# Side-chain replacements in an antibody Fv directed at an mRNA interferase

The target was an mRNA interferase from a Deltaproteobacteria bacterium.

Target sequence: MVIRRGQIWWVDFADRGGSEPGYRHPALVLQRDEVNASRIATVVVCVLTSNRALARAPGNTLLPRRATRLARDCVANASQLATVNKDDLDQLIATLPRDLLAKVSRGVGWFLQLES

Starting Fv, numbered sequentially along each chain: VH: EVQLVESGGGLVQPGGSLRLSCAASGFTFSDYAMSWVRQAPGKGLEWVSVISASGNTLYADSVKGRFTISRHNSKNTLYLQMNSLRAEDTAVYYCARFRTKDSVWGQGTTVTVSS VL: DIVMTQSPSFLSASVGDRVTITCRASQGIYNGLAWYQQKPGKAPKLLIYAASKLRSGVPSRFSGSGSGTEFTLTISSLQPEDFATYYCQQNDYDSPPTFGQGTKLEIK

Computed backbone of the complex, before any changes:
């Protein structure tokens, strides 16, 4: 399987740092493809949550369910960036449209103060 | 080998209290969310509570305000403090660790609430 | 909370039969559904995760299907060791996991 930036996967977390405890959670791959294609064992992801109230938090992006193919609209939570093993990516769900991926990327960049 | 072993079950009167323990081994306990699931005699499985690695908790409505889940990470132990026990709390209580492709369960400990 | 409803609650069948058990979720859960087998006096054992994926070591006569709100567990040729109670469990990512009420499969 090929891991690419902008893909949304079901990820097998040992623990999930959302508002509710869980073990299987959707996450968006933010790691660049040059690194994804390398021998590195890990991938950086952004957790997606169905808690729509979090869409108001600075840096967060609302993702409609049509774009993610999830059962509900969700929020890309810039405060929940995680490094996971590539082996913990269980099932590819969808690839995020380029405009929404750019929006998430700007929000995460703002959250981490990476913009100039 | 991942193992979970429950203890602390017993006979208790209505309104009483009991503390269950679950000893974990074979994995880095502090990294995982942990759950309690119960099963009344002849009945189905009922999720009771979960605690995250960082200590966030969630409870089933049927036990909220009466039960407290907690963990001691350096002892690899999960706890369930059960107060104000009722007859409907009579069940086998399982400690569980859920992952996407697998789940680990203890053998259960029996709680009987009876006069 | 997401309510899981199984049917039938009880099923009587013979060795070699094909059996199906259904599970309905009160709201869409995509494929966030697991199937468990439980024998008397033992903890539940995971059979199927993500609606249709077999756990390692589970015999291929077990299969799962469905998505959204409707799910099915199928045993293609029932074996003596398959007589047990079966539970579905939703594992939606922002909800506490909840179980169906169970289906007891007995020997005819």
């Amino acid at each position: 399987m090929v891991i690419r930036r902008g893909q949304i996967w079901w990820v097998d977390f040992a623990d999930r740092g959302g508002s509710e405890p869980g073990y299987r959670h959707p996450a968006l791959v933010l790691q660049r493809d040059e690194v994804n294609a390398s021998r590195i064992a890990t991938v950086v992801v952004c957790v997606l949550t169905s808690n729509r109230a979090l869409a108001r938090a600075p840096g967060n992006t609302l993702l409609p369910r049509r774009a993610t193919r999830l059962a509900r609209d969700c929020v890309a939570n810039a405060s929940q960036l995680a490094t996971v093993n590539k082996d913990d990516l269980d099932q590819l769900i969808a690839t995020l449209p380029r405009d929404l991926l750019a929006k998430v990327s700007r929000g995460v960049g703002w959250f981490l103060q990476l913009e100039s | 080998e991942v193992q979970l072993v429950e203890s602390g079950g017993g006979l208790v009167q209505p309104g009483g209290s009991l503390r269950l323990s679950c000893a974990a081994s074979g994995f880095t306990f502090s990294d995982y969310a942990m759950s309690w699931v119960r099963q009344a005699p002849g009945k189905g499985l009922e999720w009771v509570s979960v605690i995250s690695a960082s200590g966030n908790t969630l409870y089933a409505d049927s036990v909220k305000g009466r039960f407290t889940i907690s963990r001691h990470n350096s002892k690899n132990t999960l706890y369930l403090q059960m107060n104000s026990l009722r007859a409907e709390d009579t069940a086998v209580y399982y400690c569980a660790r859920f992952r996407t492709k697998d789940s680990v369960w203890g053998q259960g400990t029996t709680v009987t609430v009876s006069s | 909370d997401i309510v899981m409803t199984q049917s039938p609650s009880f099923l009587s069948a013979s060795v070699g039969d094909r059996v199906t058990i259904t599970c309905r979720a009160s709201q869409g859960i995509y494929n966030g559904l697991a199937w468990y087998q439980q024998k008397p006096g033992k903890a539940p054992k995971l059979l199927i995760y993500a609606a249709s994926k077999l756990r390692s070591g589970v015999p291929s006569r077990f299969s799962g299907s469905g998505s959204g709100t409707e799910f099915t567990l199928t045993i293609s040729s029932l074996q003596p060791e398959d007589f047990a109670t079966y539970y579905c469990q939703q594992n939606d990512y922002d909800s506490p996991p909840t179980f169906g009420q169970g289906t007891k499969l007995e020997i005819k």

All structures and binding effects described here were predicted by computation, and none was measured experimentally.

## Trial 1. Light-chain positions 30 and 33

With aspartate in place of light-chain Tyr30 and valine in place of light-chain Leu33, predicted affinity rose above that of the starting design. Tyr30, in CDR-L1, had rested against target Trp10. Aspartate kept that contact, reached target Leu70 and Ala71, and hydrogen-bonded to the Ala71 backbone. Neither side chain at position 33 engaged the target steadily. The new contacts offered a plausible explanation, but the replacements were not tested separately. Both were carried forward in the parent, the best design so far.

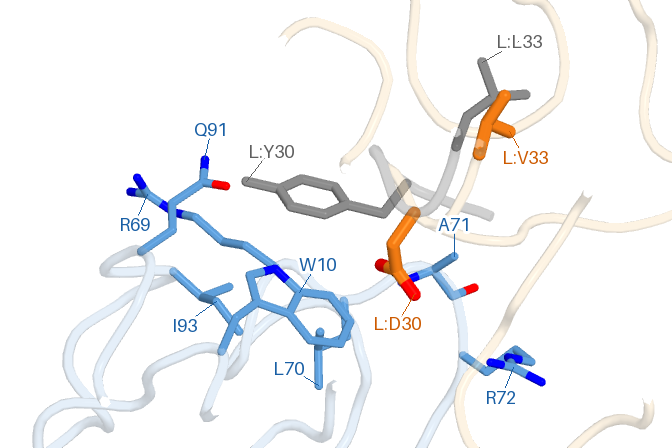
Aspartate in place of light-chain Tyr30 and valine in place of Leu33, with old side chains gray, new ones orange, and target residues including Trp10, Leu70 and Ala71 blue. These views use one predicted model apiece and draw its polar contacts as dashes; the text counts only contacts that most of the models share.

## Trial 2. Light-chain position 31

The predicted outcome of tryptophan in place of light-chain Asn31 was a loss of binding. This CDR-L1 asparagine had hydrogen-bonded to target Arg24 and Gln91, whereas tryptophan only lay against Arg24. Among other shifts, heavy-chain Arg99 lost its salt bridge to target Asp12. The bulky ring probably suited this polar site poorly, and the parent was kept.

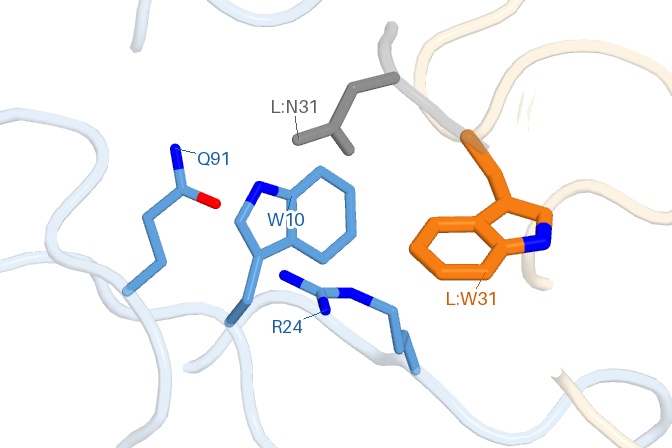
Tryptophan in place of light-chain Asn31, with target Trp10, Arg24 and Gln91.

## Trial 3. Light-chain position 32

Arginine in place of light-chain Gly32 left computed affinity greatly diminished relative to the parent. The CDR-L1 glycine had only grazed target Arg24. The variant could not be placed reliably on the target, so no contacts explained the loss, although a long cationic side chain might have been crowded or repelled beside Arg24. Glycine was retained.

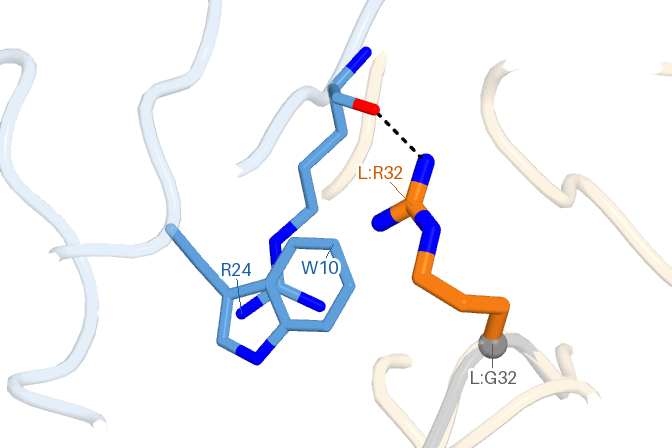
Arginine in place of light-chain Gly32, with target Trp10 and Arg24.

## Trial 4. Heavy-chain position 101

The binder with arginine in place of heavy-chain Lys101 was predicted to be comparable to the parent. Both residues formed a salt bridge from CDR-H3 to target Asp90, suggesting that either cation could serve. Light-chain Lys53 lost its own bridge to Asp90 without evident net cost. The replacement was not adopted.

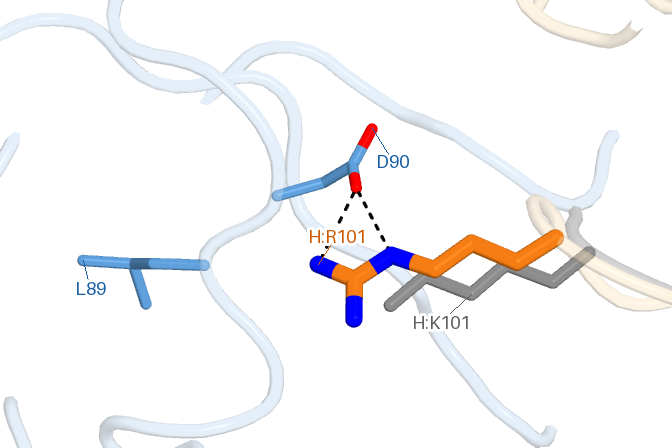
Arginine in place of heavy-chain Lys101, with target Leu89 and Asp90.

## Trial 5. Heavy-chain position 53

With serine in place of heavy-chain Ala53, the binder was expected to track the parent closely. The CDR-H2 alanine had touched target Asp15 and hydrogen-bonded to it through its own backbone. Serine preserved this arrangement and added a side-chain hydrogen bond, which may only have repaid the cost of removing water from the hydroxyl. Alanine stayed.

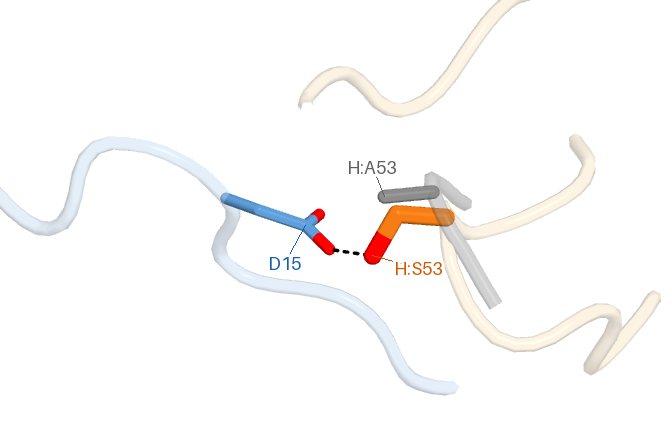
Serine in place of heavy-chain Ala53, with target Asp15.

## Trial 6. Heavy-chain position 100

The modelled affinity of the variant with isoleucine in place of heavy-chain Thr100 exceeded the parent's. In CDR-H3, threonine had contacted target Asp12 and Arg24, with its hydroxyl bonded to Asp12. Isoleucine held Asp12 through a main-chain hydrogen bond and extended the packing to target Tyr23 and Asp90. The larger nonpolar side chain probably filled this space more completely, and it was carried forward.

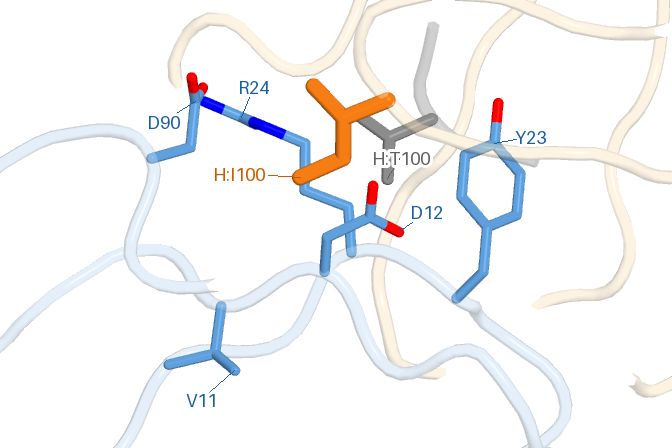
Isoleucine in place of heavy-chain Thr100, with target Asp12, Tyr23, Arg24 and Asp90.

## Trial 7. Light-chain position 53

Histidine in place of light-chain Lys53 produced no real change in predicted binding. In this parent, the CDR-L2 lysine only brushed target Asp90 and Gln91, and histidine made no persistent contact. There was apparently little to lose at this position, and the parent stood.

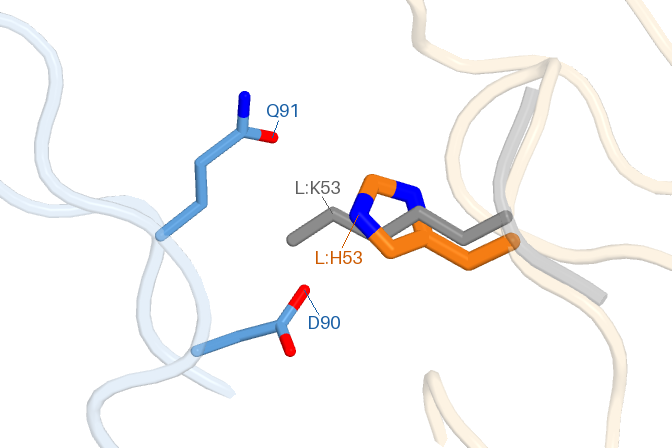
Histidine in place of light-chain Lys53, with target Asp90 and Gln91.

## Trial 8. Heavy-chain position 33 and light-chain position 93

Glycine in place of heavy-chain Ala33, together with phenylalanine in place of light-chain Tyr93, diminished predicted affinity. Glycine kept the CDR-H1 backbone hydrogen bond to target Ala14 but lost alanine's contact with target Asp15. In CDR-L3, phenylalanine still lay against target Trp10, His25, Pro26 and Ser50. It gained target Thr49 and Cys74 while losing Arg72 and a backbone hydrogen bond to Gly22. Either replacement could have caused the decline, and neither was kept.

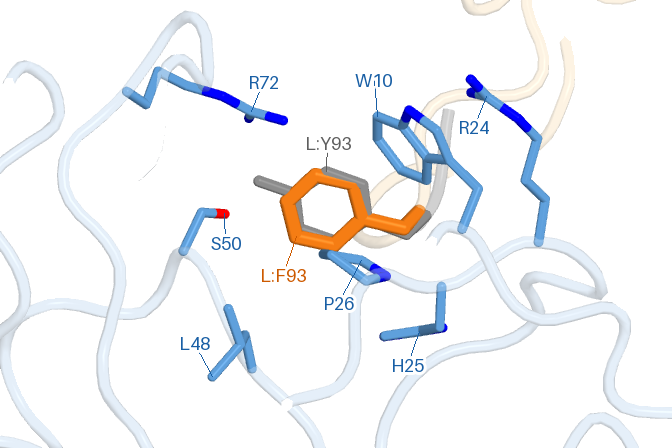
Phenylalanine in place of light-chain Tyr93, with target Trp10, His25, Pro26, Ser50 and Arg72.

## Trial 9. Light-chain position 92

The design with asparagine in place of light-chain Asp92 was modelled as a weaker binder than the parent. The CDR-L3 aspartate had formed a salt bridge with target Arg72, whereas asparagine merely skimmed target Gly22. Neighbouring light-chain Tyr93 also lost contact with Arg72. Because aspartate and asparagine are similar in size, the missing charge was the likely cause. Aspartate was retained.

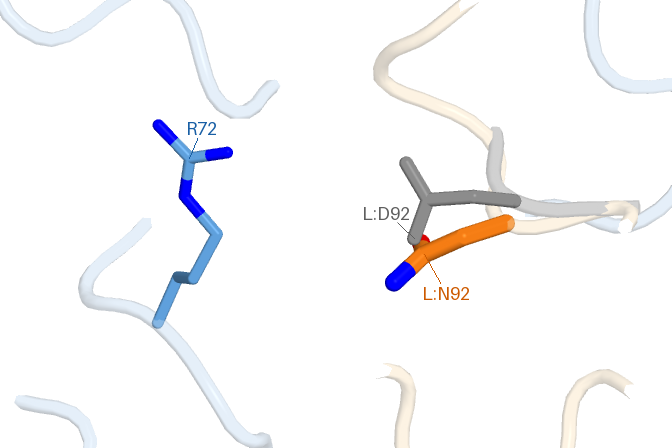
Asparagine in place of light-chain Asp92, with target Arg72.

## Trial 10. Heavy-chain position 100

With lysine in place of heavy-chain Ile100, the binder was predicted to underperform the parent by a wide margin. Lysine gained a salt bridge to target Asp90 but lost the contact with target Tyr23 and the main-chain hydrogen bond to target Asp12. Light-chain Asn91 also lost its hydrogen bond to Tyr23. A charge close to target Arg24 was probably a poor substitute for nonpolar packing, and isoleucine stayed.

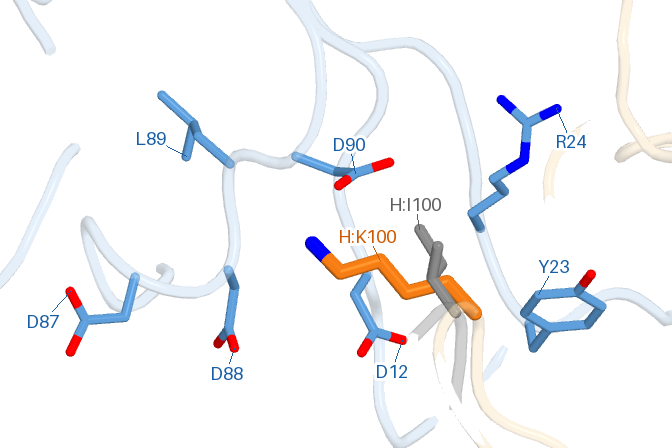
Lysine in place of heavy-chain Ile100, with target Asp12, Tyr23, Arg24 and Asp90.

## Trial 11. Heavy-chain position 100

The computed affinity of the variant with valine in place of heavy-chain Ile100 fell below the parent's. Valine preserved the interactions with target Asp12 and Arg24 but no longer reached Tyr23 or Asp90. Threonine, lysine and valine had all missed target Tyr23, suggesting that isoleucine's shape and reach mattered. The parent was unchanged.

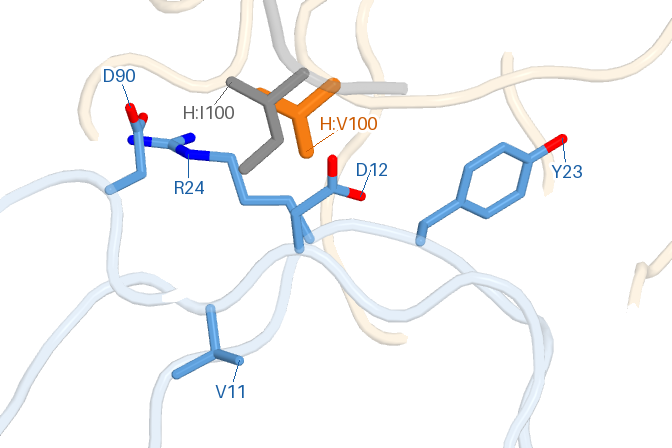
Valine in place of heavy-chain Ile100, with target Asp12, Tyr23, Arg24 and Asp90.

## Trial 12. Heavy-chain position 52 and light-chain position 49

The predicted outcome of leucine in place of both heavy-chain Ser52 and light-chain Tyr49 was a large loss of binding. The CDR-H2 serine had lightly touched target Asp15, Arg16 and Gly17, while leucine pressed against Ser19, Glu20 and Pro21 farther along that loop. The light-chain framework replacement exchanged a glancing contact with target Asp90 for one with Tyr23. Backbone hydrogen bonds from heavy-chain Ala33 and Ala53 to target Ala14 and Asp15, respectively, disappeared. The target loop may have been displaced, although neither replacement could be blamed alone. Both were discarded.

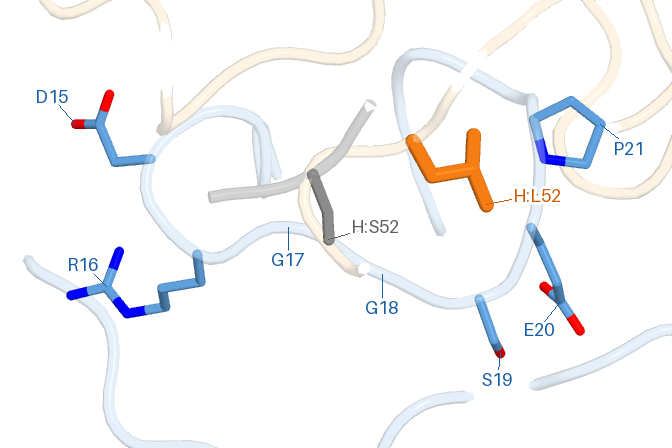
Leucine in place of heavy-chain Ser52, with the target loop from Asp15 to Pro21.

## Trial 13. Light-chain position 97

Methionine in place of light-chain Pro97 improved predicted affinity over the parent. The CDR-L3 proline had made no lasting target contact, and methionine only grazed target Tyr23, so direct contacts hardly explained the gain. Elsewhere, light-chain Gln89 acquired a hydrogen bond to Tyr23 and heavy-chain Leu58 met target Gly18, consistent with an indirect adjustment of the interface. Methionine was carried forward.

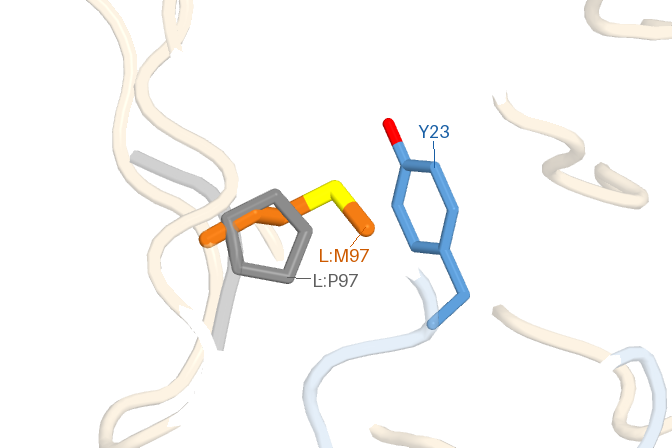
Methionine in place of light-chain Pro97, with target Tyr23.

## Trial 14. Light-chain position 53

The binder with arginine in place of light-chain Lys53 was comparable to the parent in modelled affinity. Arginine turned lysine's faint contact with target Asp90 and Gln91 into a salt bridge with Asp90. As lysine, histidine and arginine all fared alike, this position probably contributed little. Lysine was kept.

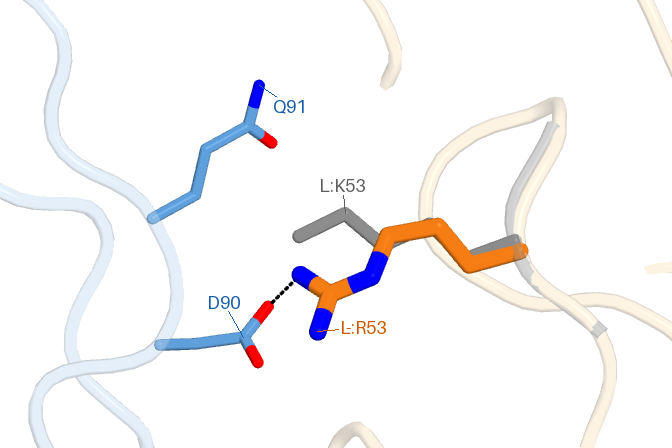
Arginine in place of light-chain Lys53, with target Asp90 and Gln91.

## Trial 15. Heavy-chain position 98 and light-chain position 92

With tyrosine in place of heavy-chain Phe98 and tryptophan in place of light-chain Asp92, the binder was expected to fall far short of the parent. Phe98, in CDR-H3, had rested on target Tyr23, and Asp92 had paired with target Arg72. No dependable structure of the new complex emerged. Losing the charge at position 92 may have contributed, as in trial 9, but the effects of the two replacements could not be separated. Neither was adopted.

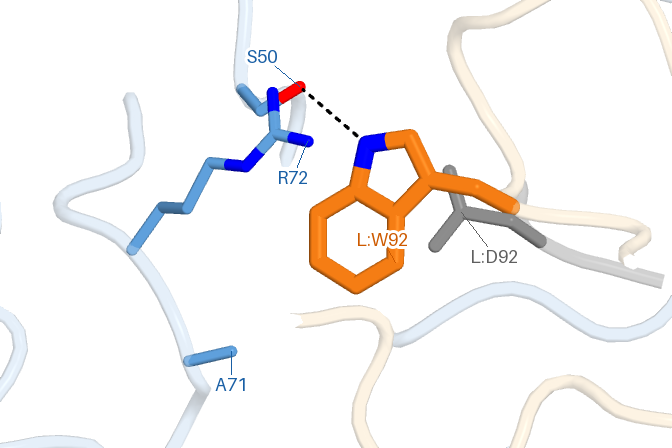
Tryptophan in place of light-chain Asp92, with target Ser50, Ala71 and Arg72.

## Trial 16. Light-chain position 31

The computed outcome of aspartate in place of light-chain Asn31 was essentially unchanged binding. A salt bridge to target Arg24 replaced the hydrogen bonds to Arg24 and Gln91. The heavy chain gained contacts along target Asp15 to Gly17, while light-chain Asp30 and Asp94 lost the bridges to target Arg72 that they had formed in the parent. These changes may have offset one another, and asparagine stayed.

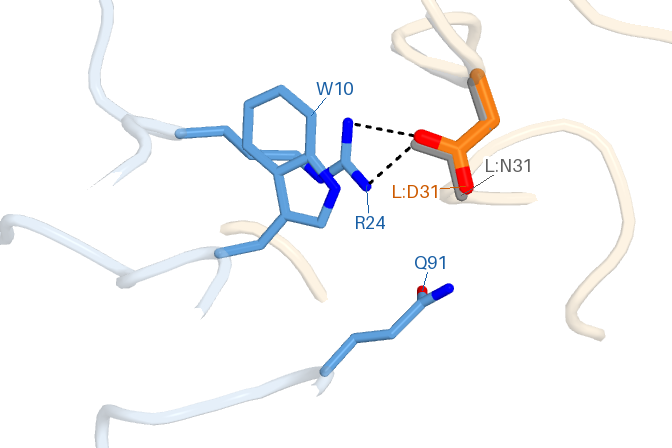
Aspartate in place of light-chain Asn31, with target Trp10, Arg24 and Gln91.

## Trial 17. Heavy-chain position 56 and light-chain position 94

Aspartate in place of heavy-chain Asn56, combined with tyrosine in place of light-chain Asp94, sharply diminished predicted affinity. In CDR-H2, slight contact with target Gly17 and Gly18 gave way to a backbone hydrogen bond to target Arg16. In CDR-L3, Asp94 had hydrogen-bonded to target Ser50 and paired with Arg72, despite lying near the like-charged target Glu20. Tyrosine only leaned on Ser50, and light-chain Asp30 and Tyr93 also lost hold of Arg72. Disruption around that arginine was a plausible cause, though neither replacement was tested alone. The parent was retained.

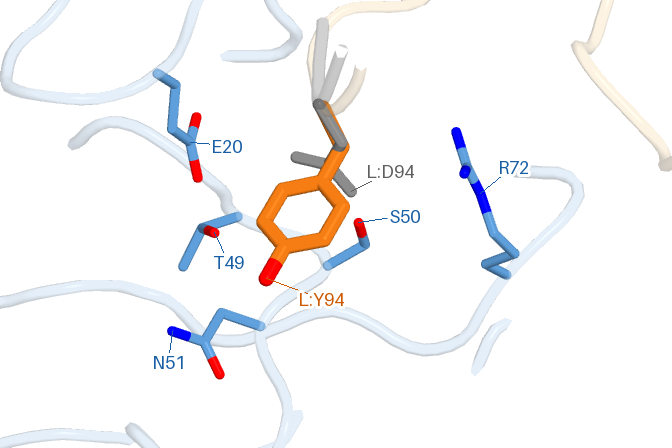
Tyrosine in place of light-chain Asp94, with target Glu20, Ser50 and Arg72.

## Final design and target preferences

The best design was that of trial 13: VH: EVQLVESGGGLVQPGGSLRLSCAASGFTFSDYAMSWVRQAPGKGLEWVSVISASGNTLYADSVKGRFTISRHNSKNTLYLQMNSLRAEDTAVYYCARFRIKDSVWGQGTTVTVSS VL: DIVMTQSPSFLSASVGDRVTITCRASQGIDNGVAWYQQKPGKAPKLLIYAASKLRSGVPSRFSGSGSGTEFTLTISSLQPEDFATYYCQQNDYDSPMTFGQGTKLEIK

It combined heavy-chain Ile100 with light-chain Asp30, Val33 and Met97. Its interface was modelled with confidence, and its predicted binding was far better than that of the starting Fv.

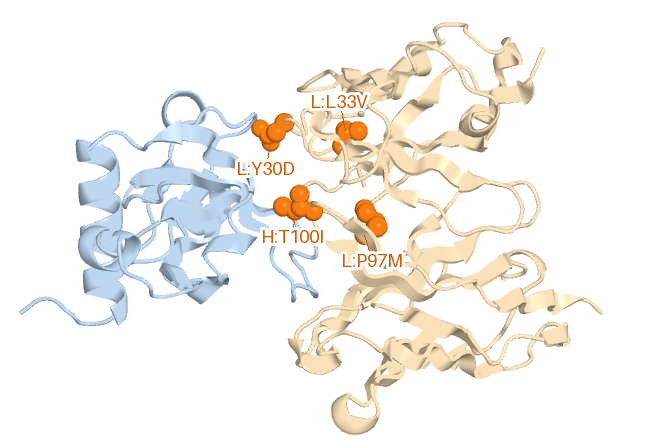
The final complex, with the target pale blue, the binder pale orange and side chains that differ from the start as orange spheres.

On the heavy chain, the predictions favored isoleucine at position 100, packed among target Asp12, Tyr23, Arg24 and Asp90, over smaller or charged residues. Cations flanked it: Arg99 paired with target Asp12 and Asp88, and either lysine or arginine at position 101 paired with target Asp90. The favored design also kept heavy-chain Phe98 against target Tyr23, and the backbones of heavy-chain Ala33 and Ala53 bonded to target Ala14 and Asp15.

On the light chain, the predictions favored acidic residues around target Arg72, most clearly at position 92, since positions 30 and 94 were changed only alongside other replacements. They also favored a small polar or acidic residue at 31, glycine over arginine at 32, and methionine over proline at 97. The aromatic ring of light-chain Tyr93 covered target Trp10, His25 and Pro26, and the light-chain amides Gln89 and Asn91 hydrogen-bonded to target Tyr23.

The predictions argued against bulky residues at light-chain positions 31 and 32, against removing the charge at light-chain 92 and, less certainly, against crowding the target loop from Ala14 to Pro21. Extra polar bonds from position 53 of either chain brought no predicted benefit.